# A minibinder meets a 2Fe-2S ferredoxin

Our target was a 2Fe-2S ferredoxin, a small iron-sulfur protein. Its site was mostly helical, with hydrophobic side chains among polar and charged ones.

The target's sequence: MTNGPKYFRTSGHLLLCRGSSCQQRNSVLLHKALWNALERDGLAYYKQGGSVRLTDSGCLGACKFGPTLCVYRERDGQLEQAWYAGVDFPLARAVAQAVHEGGELPDQGRYGGSPDNAGNP

The starting binder, 80 residues long: GLRALKRLILKLKSRPISPDLRTYLDISLKMVRYAEERGSKDEEYQRKYGGYTPQQEAIQFRRIAKMAGLSEEEAERLAQ

Modelled complex:
Amino acid sequence: MTNGPKYFRTSGHLLLCRGSSCQQRNSVLLHKALWNALERDGLAYYKQGGSVRLTDSGCLGACKFGPTLCVYRERDGQLEQAWYAGVDFPLARAVAQAVHEGGELPDQGRYGGSPDNAGNP
Amino acid sequence: GLRALKRLILKLKSRPISPDLRTYLDISLKMVRYAEERGSKDEEYQRKYGGYTPQQEAIQFRRIAKMAGLSEEEAERLAQ
Repeated sequence: MTNGPKYFRTSGHLLLCRGSSCQQRNSVLLHKALWNALERDGLAYYKQGGSVRLTDSGCLGACKFGPTLCVYRERDGQLEQAWYAGVDFPLARAVAQAVHEGGELPDQGRYGGSPDNAGNP
Repeated sequence: GLRALKRLILKLKSRPISPDLRTYLDISLKMVRYAEERGSKDEEYQRKYGGYTPQQEAIQFRRIAKMAGLSEEEAERLAQ
């Protein structure tokens, strides 16, 4: 009999900003819609065959460009992170699908990870 | 306004639409109906935790139009 918290293996973790500025851009609706779509299609980490974990988060540091979505996954033995601004539902759904399949992440709305878009000096 | 957003949602749901659009519209409709039932006091709650302020109504109208492949003008005509 198992007495501790359950561990769920995932292909990646999506964090959707629930900071106040993102809530003004209706991130609550986006979160509910994405959650329901992942469950509908069996992608949610707790479904048989699912692999995508979705959580809400506090401010992710870009709320004025929100809603902000962040993705962490292992790919080819390396930690990959992807950051998206101005996220709508079709983009979020496409990101989740790519994570589930282990495929290329969409470029739309993606920021950071290149010298031209780096926020650090 | 909220009435136009509701009409757009209901009109689109009466058509053959993708499962993604249907899921988004189902959630959107629940939030619209909640806003209609609760009035201005619950409007502050919805703004704080999610819901439909006038700004959010306009944003969601444009998002739904885009998801449905409609221009804003086409969506406005459909929501009449």

Every structure and binding outcome here was computed, and none was measured. Substitutions always belonged to the binder, and each design was compared with its parent, the best design up to that point.

## Helix 2 and its neighbours

Let's begin with D20Y+Y24L. Binder D20 formed salt bridges with target R40 and R93, while Y24 rested against target L29, A33 and F89. In silico, affinity fell far below the parent's. No reliable pose emerged, so we can only suspect the loss of both a charge and a well-seated ring.

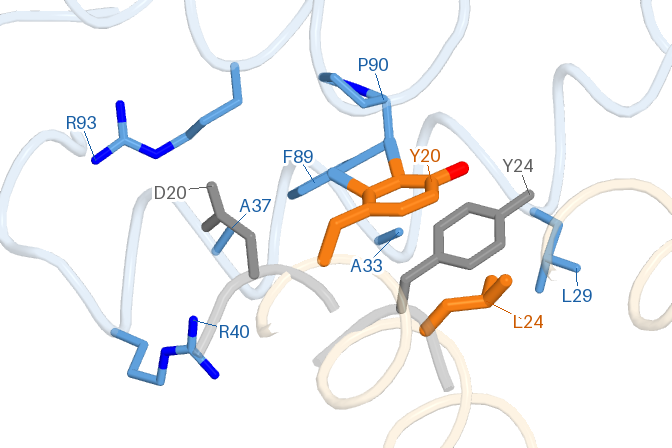
D20Y+Y24L near target L29, A33, R40, F89 and R93, with old side chains gray, new ones orange and target residues blue. Throughout, dashed lines are the polar contacts of just the one model drawn; only those that persist from model to model count as bonds in the text.

Next came Y24A+I27L+K48R+Y52M. Binder Y24 and I27 shared target L29 and A33, Y52 grazed the site, and K48 had no steady partner. With these substitutions, the predicted grip was far weaker. The binder could not be placed with confidence; shrinking Y24 may have hollowed out the interface.

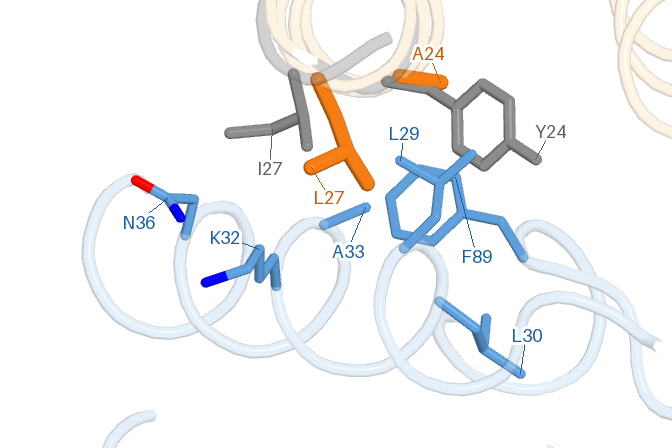
I27L+Y24A, overlaid on the parent's pose, near target L29, K32, A33 and F89.

Now for D20E+Y49E, which lengthened the acid facing target R40 and replaced a tyrosine brushing target V28. Modelled binding got much worse, and the pose was uncertain. Keeping the charge at position 20 was not enough here, though either glutamate could have been responsible.

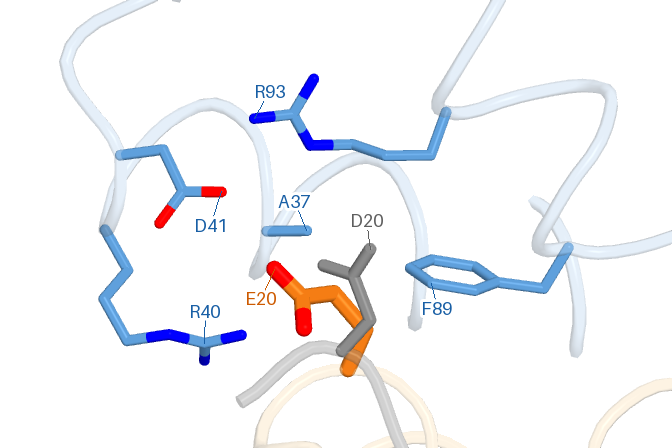
D20E near target R40, D41, F89 and R93.

D20H+M31I changed that same aspartate and a methionine lying on target L29. Computed affinity declined steeply. There were no trustworthy contacts to inspect, but a mostly neutral histidine would be a poor replacement in a salt bridge.

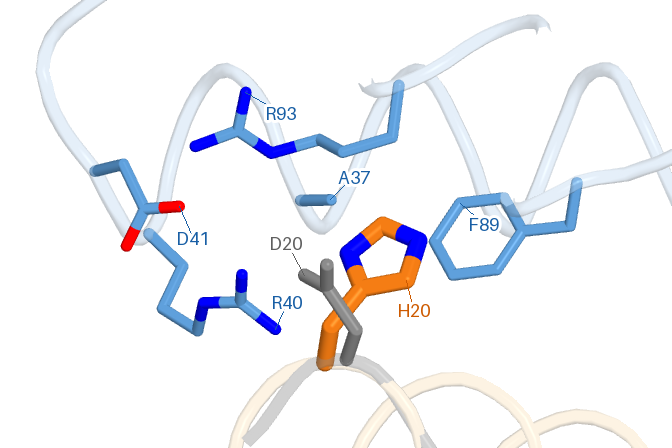
D20H, overlaid on the parent's pose, near target R40, F89 and R93.

In P19E+Y49N, the outgoing proline lay against target R40 and hydrogen-bonded to it through the backbone, while the tyrosine skimmed target V28. This binder was predicted to grip about as well as the parent, which stayed. Binder E19 added a salt bridge to target R40 but sat near target D41, so attraction and repulsion may have cancelled.

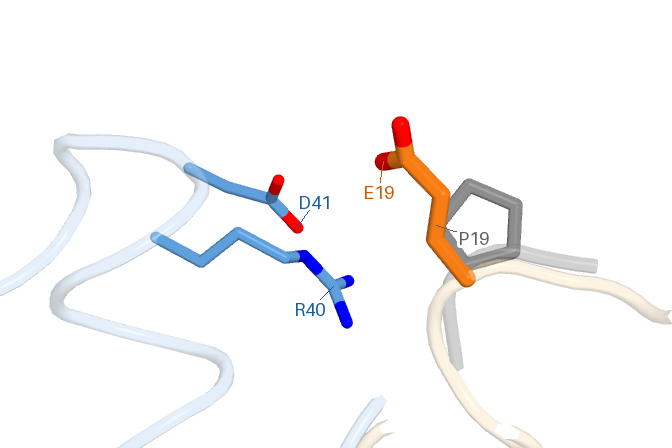
P19E beside target R40 and D41.

Consider D20M+I27Q+G50L+R63D. Binder D20 held the salt bridges, I27 covered target L29, K32 and A33, G50 grazed target V28, and R63 hydrogen-bonded to target R25's backbone. Predicted binding got far worse, with no dependable pose. A greasy residue facing charges and a polar one facing hydrophobic surface were both plausible mismatches.

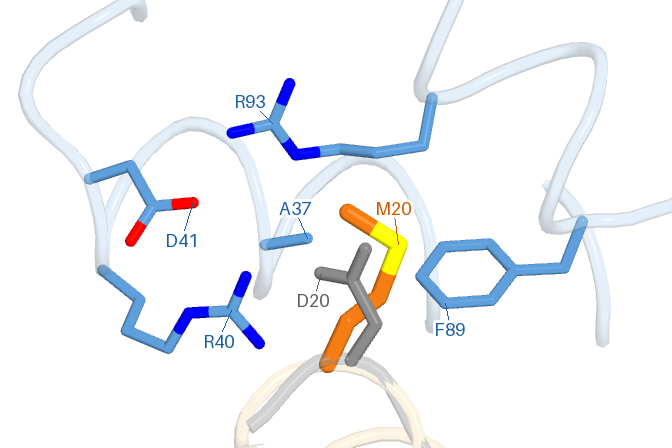
D20M, overlaid on the parent's pose, near target R40, D41 and R93.

Y24M+I27D replaced both residues sitting over target L29 and A33. In silico, affinity dropped sharply. Placement was again uncertain, but burying a carboxylate costs it its water, which could have compounded the loss of the ring.

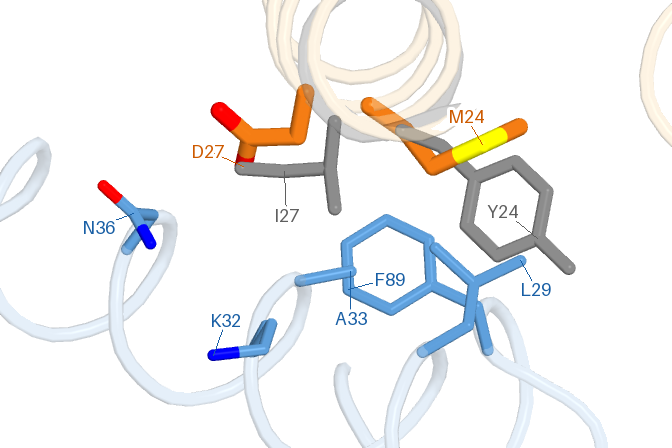
I27D+Y24M, overlaid on the parent's pose, near target L29, K32, A33 and F89.

I27V+Q56N shortened two side chains: the isoleucine over target L29, K32 and A33, and a glutamine bonded to target Q23's backbone. The modelled grip improved, and this design became the parent. Binder V27 kept the same partners, while N56 only brushed target Q24 and N26. Valine perhaps fitted more easily, though the contacts offered no clear explanation.

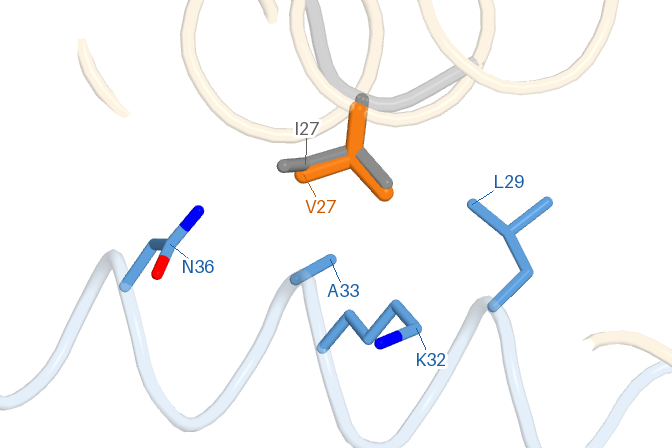
I27V among target L29, K32, A33 and N36.

What about P19Y+Y24W, enlarging the residues against target R40 and F89, respectively? Predicted binding got worse. Binder Y19 hydrogen-bonded to target R40 and D41, and W24 reached target L30, but the pose shifted and binder D20 lost its bridge to target R40. The added bulk may have displaced a more valuable interaction.

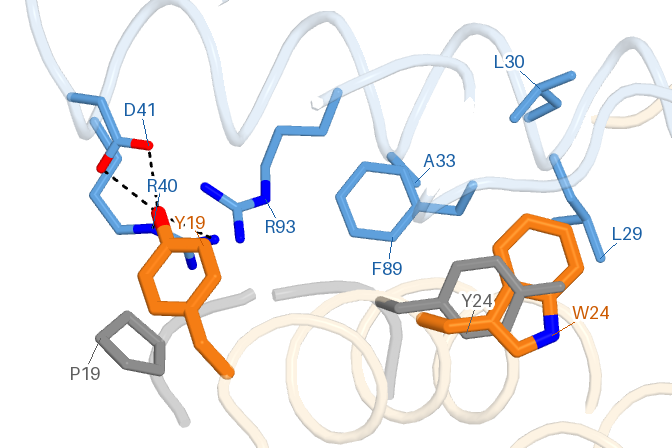
Y24W+P19Y near target L30, A33, R40, D41 and F89.

Y24F+V27I removed a hydroxyl and restored a methyl group, both on residues touching target L29 and A33. Computed affinity declined relative to the parent. Both positions kept their partners, which suggested a matter of fine fit without telling us which substitution mattered.

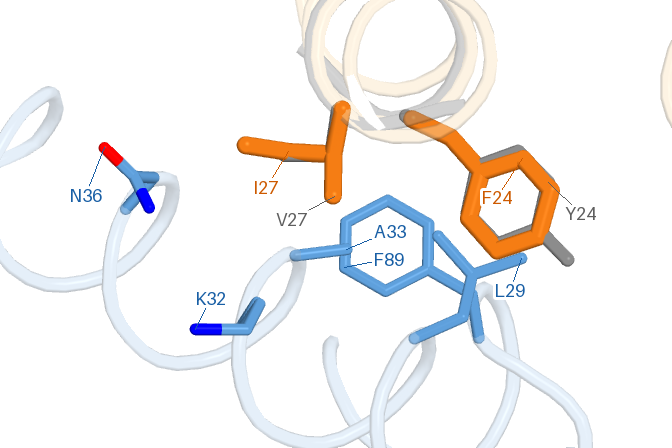
V27I+Y24F near target L29, K32, A33 and F89.

## Helix 4 and the periphery

In G1S+R38H+I59D+Q60I, binder G1 and R38 had no steady partners, I59 grazed target N26, and Q60 hydrogen-bonded to that asparagine and touched target L29. This binder was predicted to grip better and became the parent. Its D59 now bonded to target N26, while I60 lay against target N26 and L29, possibly a better division of polar and hydrophobic work. Binder K48 and N56 also gained hydrogen bonds, although D20 lost its bridge to target R93.

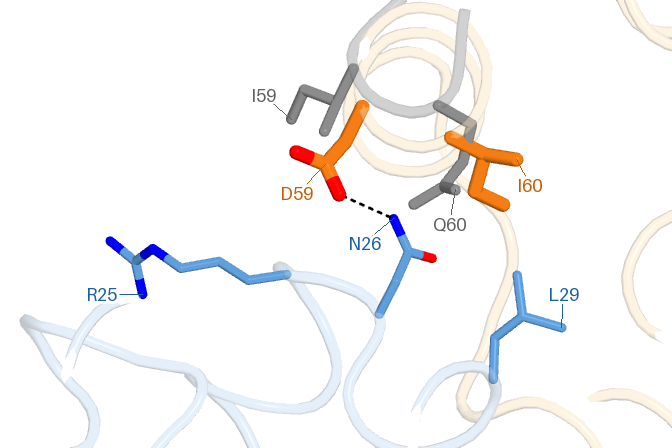
Q60I+I59D beside target R25, N26 and L29.

Now take D59R+M67D, replacing that partner of target N26 and a methionine on target F89 and P90. Modelled binding got worse. Both new residues made only glancing contact, and binder N56 lost hydrogen bonds. A new salt bridge from binder R63 to target D88 apparently could not compensate.

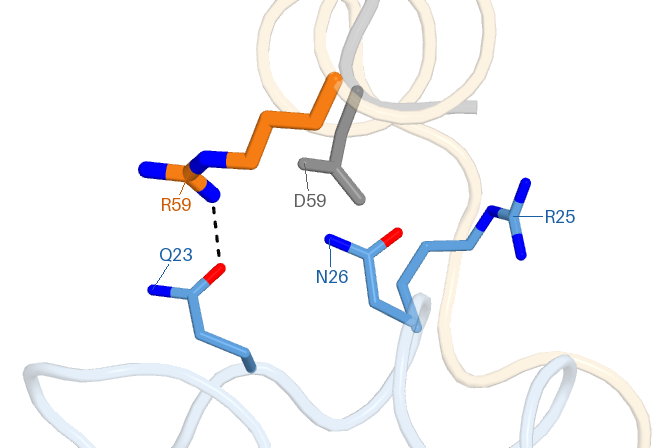
D59R near target Q23, R25 and N26.

A4R+Y45F changed residues in helices 1 and 3, neither in steady contact with the target. In silico, affinity improved, and both substitutions were carried forward. The new side chains made no steady contact either, and binder Y24 lost its packing against target L29. The contacts did not explain this gain.

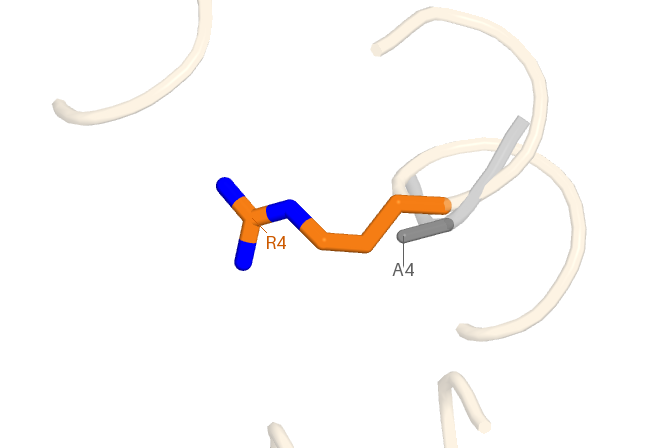
A4R, with no target residue near enough to draw.

D20H+K66R altered two salt-bridging residues, paired with target R40 and D88, respectively. The predicted grip weakened. Binder H20 leaned on target F89 and R93 without a bridge, and R66 found no steady partner despite keeping its charge. Losing those pairings was the likely cost.

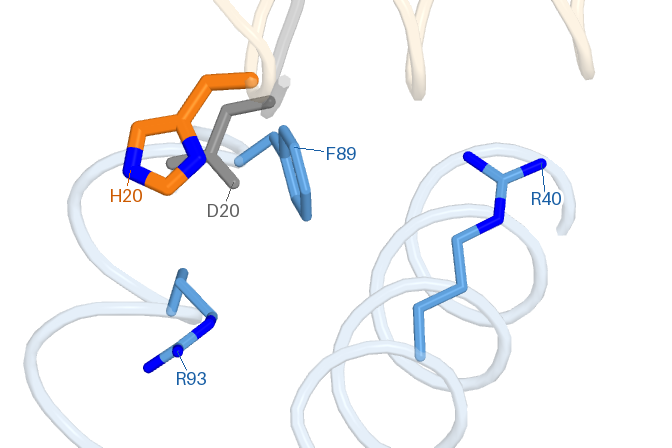
D20H beside target R40, F89 and R93.

## Helix 3 and the region around target N26

Turn to R47Y+K48G, where the old residues made backbone hydrogen bonds to target R18 and K32, respectively. Computed binding got worse. Binder G48 kept its bond, but Y47 did not, and N56 lost several of its own. Backbone contacts can depend on side chains, and these substitutions may have unsettled the local geometry.

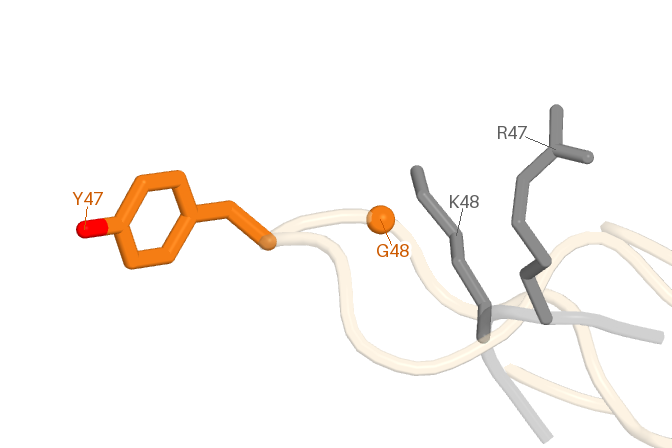
K48G+R47Y, with the parent overlaid on the new pose and no target residue near enough to draw.

Y49L+N56Q replaced a tyrosine now resting on target K32 and an asparagine now bonded to target Q23, Q24 and N26. In silico, affinity declined. Binder L49 touched target V28 instead, Q56 lacked the bond to target Q24, and binder K66 lost its salt bridge. The shorter amide may have suited this spot better, though it was never tested alone.

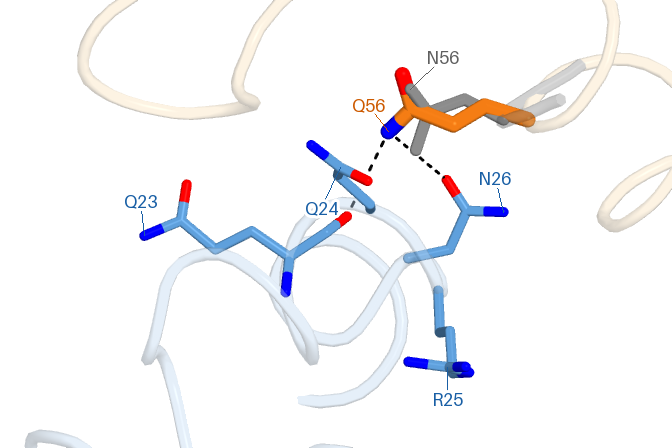
N56Q among target Q23, Q24, R25 and N26.

G50S+D59I changed a loop glycine skimming target Q23 and V28, and the aspartate bonded to target N26. With this pair, the modelled grip was worse. Binder S50 bonded to target Q23, and binder D20 regained its bridge to target R93, but binder I59 scarcely reached target N26 and binder N56 lost contacts. Those losses probably outweighed the gains.

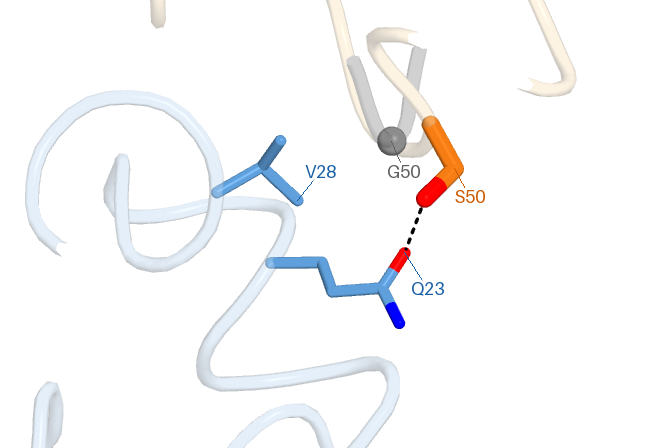
G50S near target Q23 and V28.

And I60A+R63M? Binder I60 lay against target N26 and L29, while R63 only brushed target R25, P67, V87 and D88. Predicted binding got worse. Binder M63 settled against target D88 and P90, but A60 made little contact, and the side chains of binder N56 and D59 lost their bonds to target N26. Isoleucine's bulk may have braced its polar neighbours.

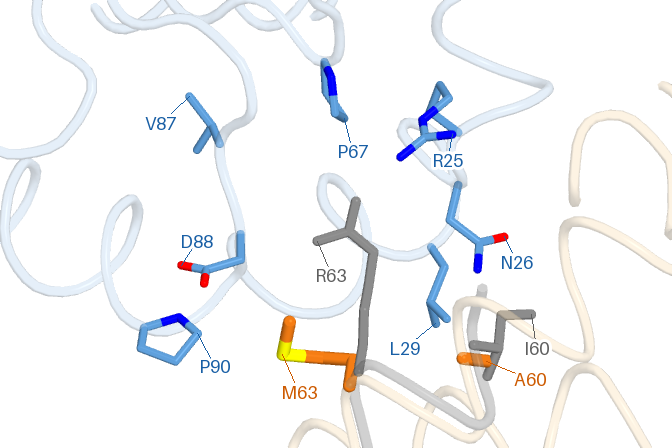
R63M+I60A near target N26, L29, D88 and P90.

## The interface as a whole

The best design overall carried G1S+A4R+I27V+R38H+Y45F+Q56N+I59D+Q60I. It was predicted to bind far better than the starting binder, with a confidently modelled interface.

Its sequence: SLRRLKRLILKLKSRPISPDLRTYLDVSLKMVRYAEEHGSKDEEFQRKYGGYTPQNEADIFRRIAKMAGLSEEEAERLAQ

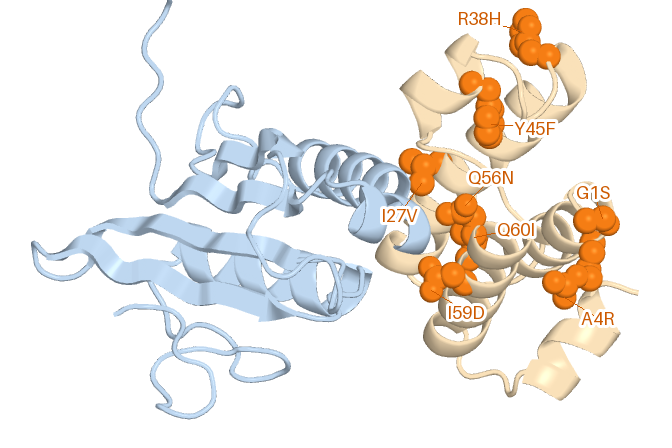
The final complex, with the target pale blue, the binder pale orange and side chains that differ from the start as orange spheres.

So what did this target want? Substitutions always came in groups, so each positional lesson is an inference. On binder helix 2, the predictions favored aspartate at 20 facing target R40, tyrosine at 24 against target A33 and F89, and a compact hydrophobic valine at 27 over target L29, K32 and A33. Binder P19, T23 and M31 completed that face.

On helix 4, they favored short hydrogen-bonding side chains, N56 and D59, around target N26, with binder I60 supplying hydrophobic bulk. Binder K66 paired with target D88, and binder M67 covered target F89 and P90. Helix 3 added backbone bonds from R47 and K48 and packing from Y49.

The predictions argued against replacing binder D20 or Y24, putting polar residues at 27, shrinking 60 to alanine, or gaining new contacts at the expense of the hydrogen bonds around target N26.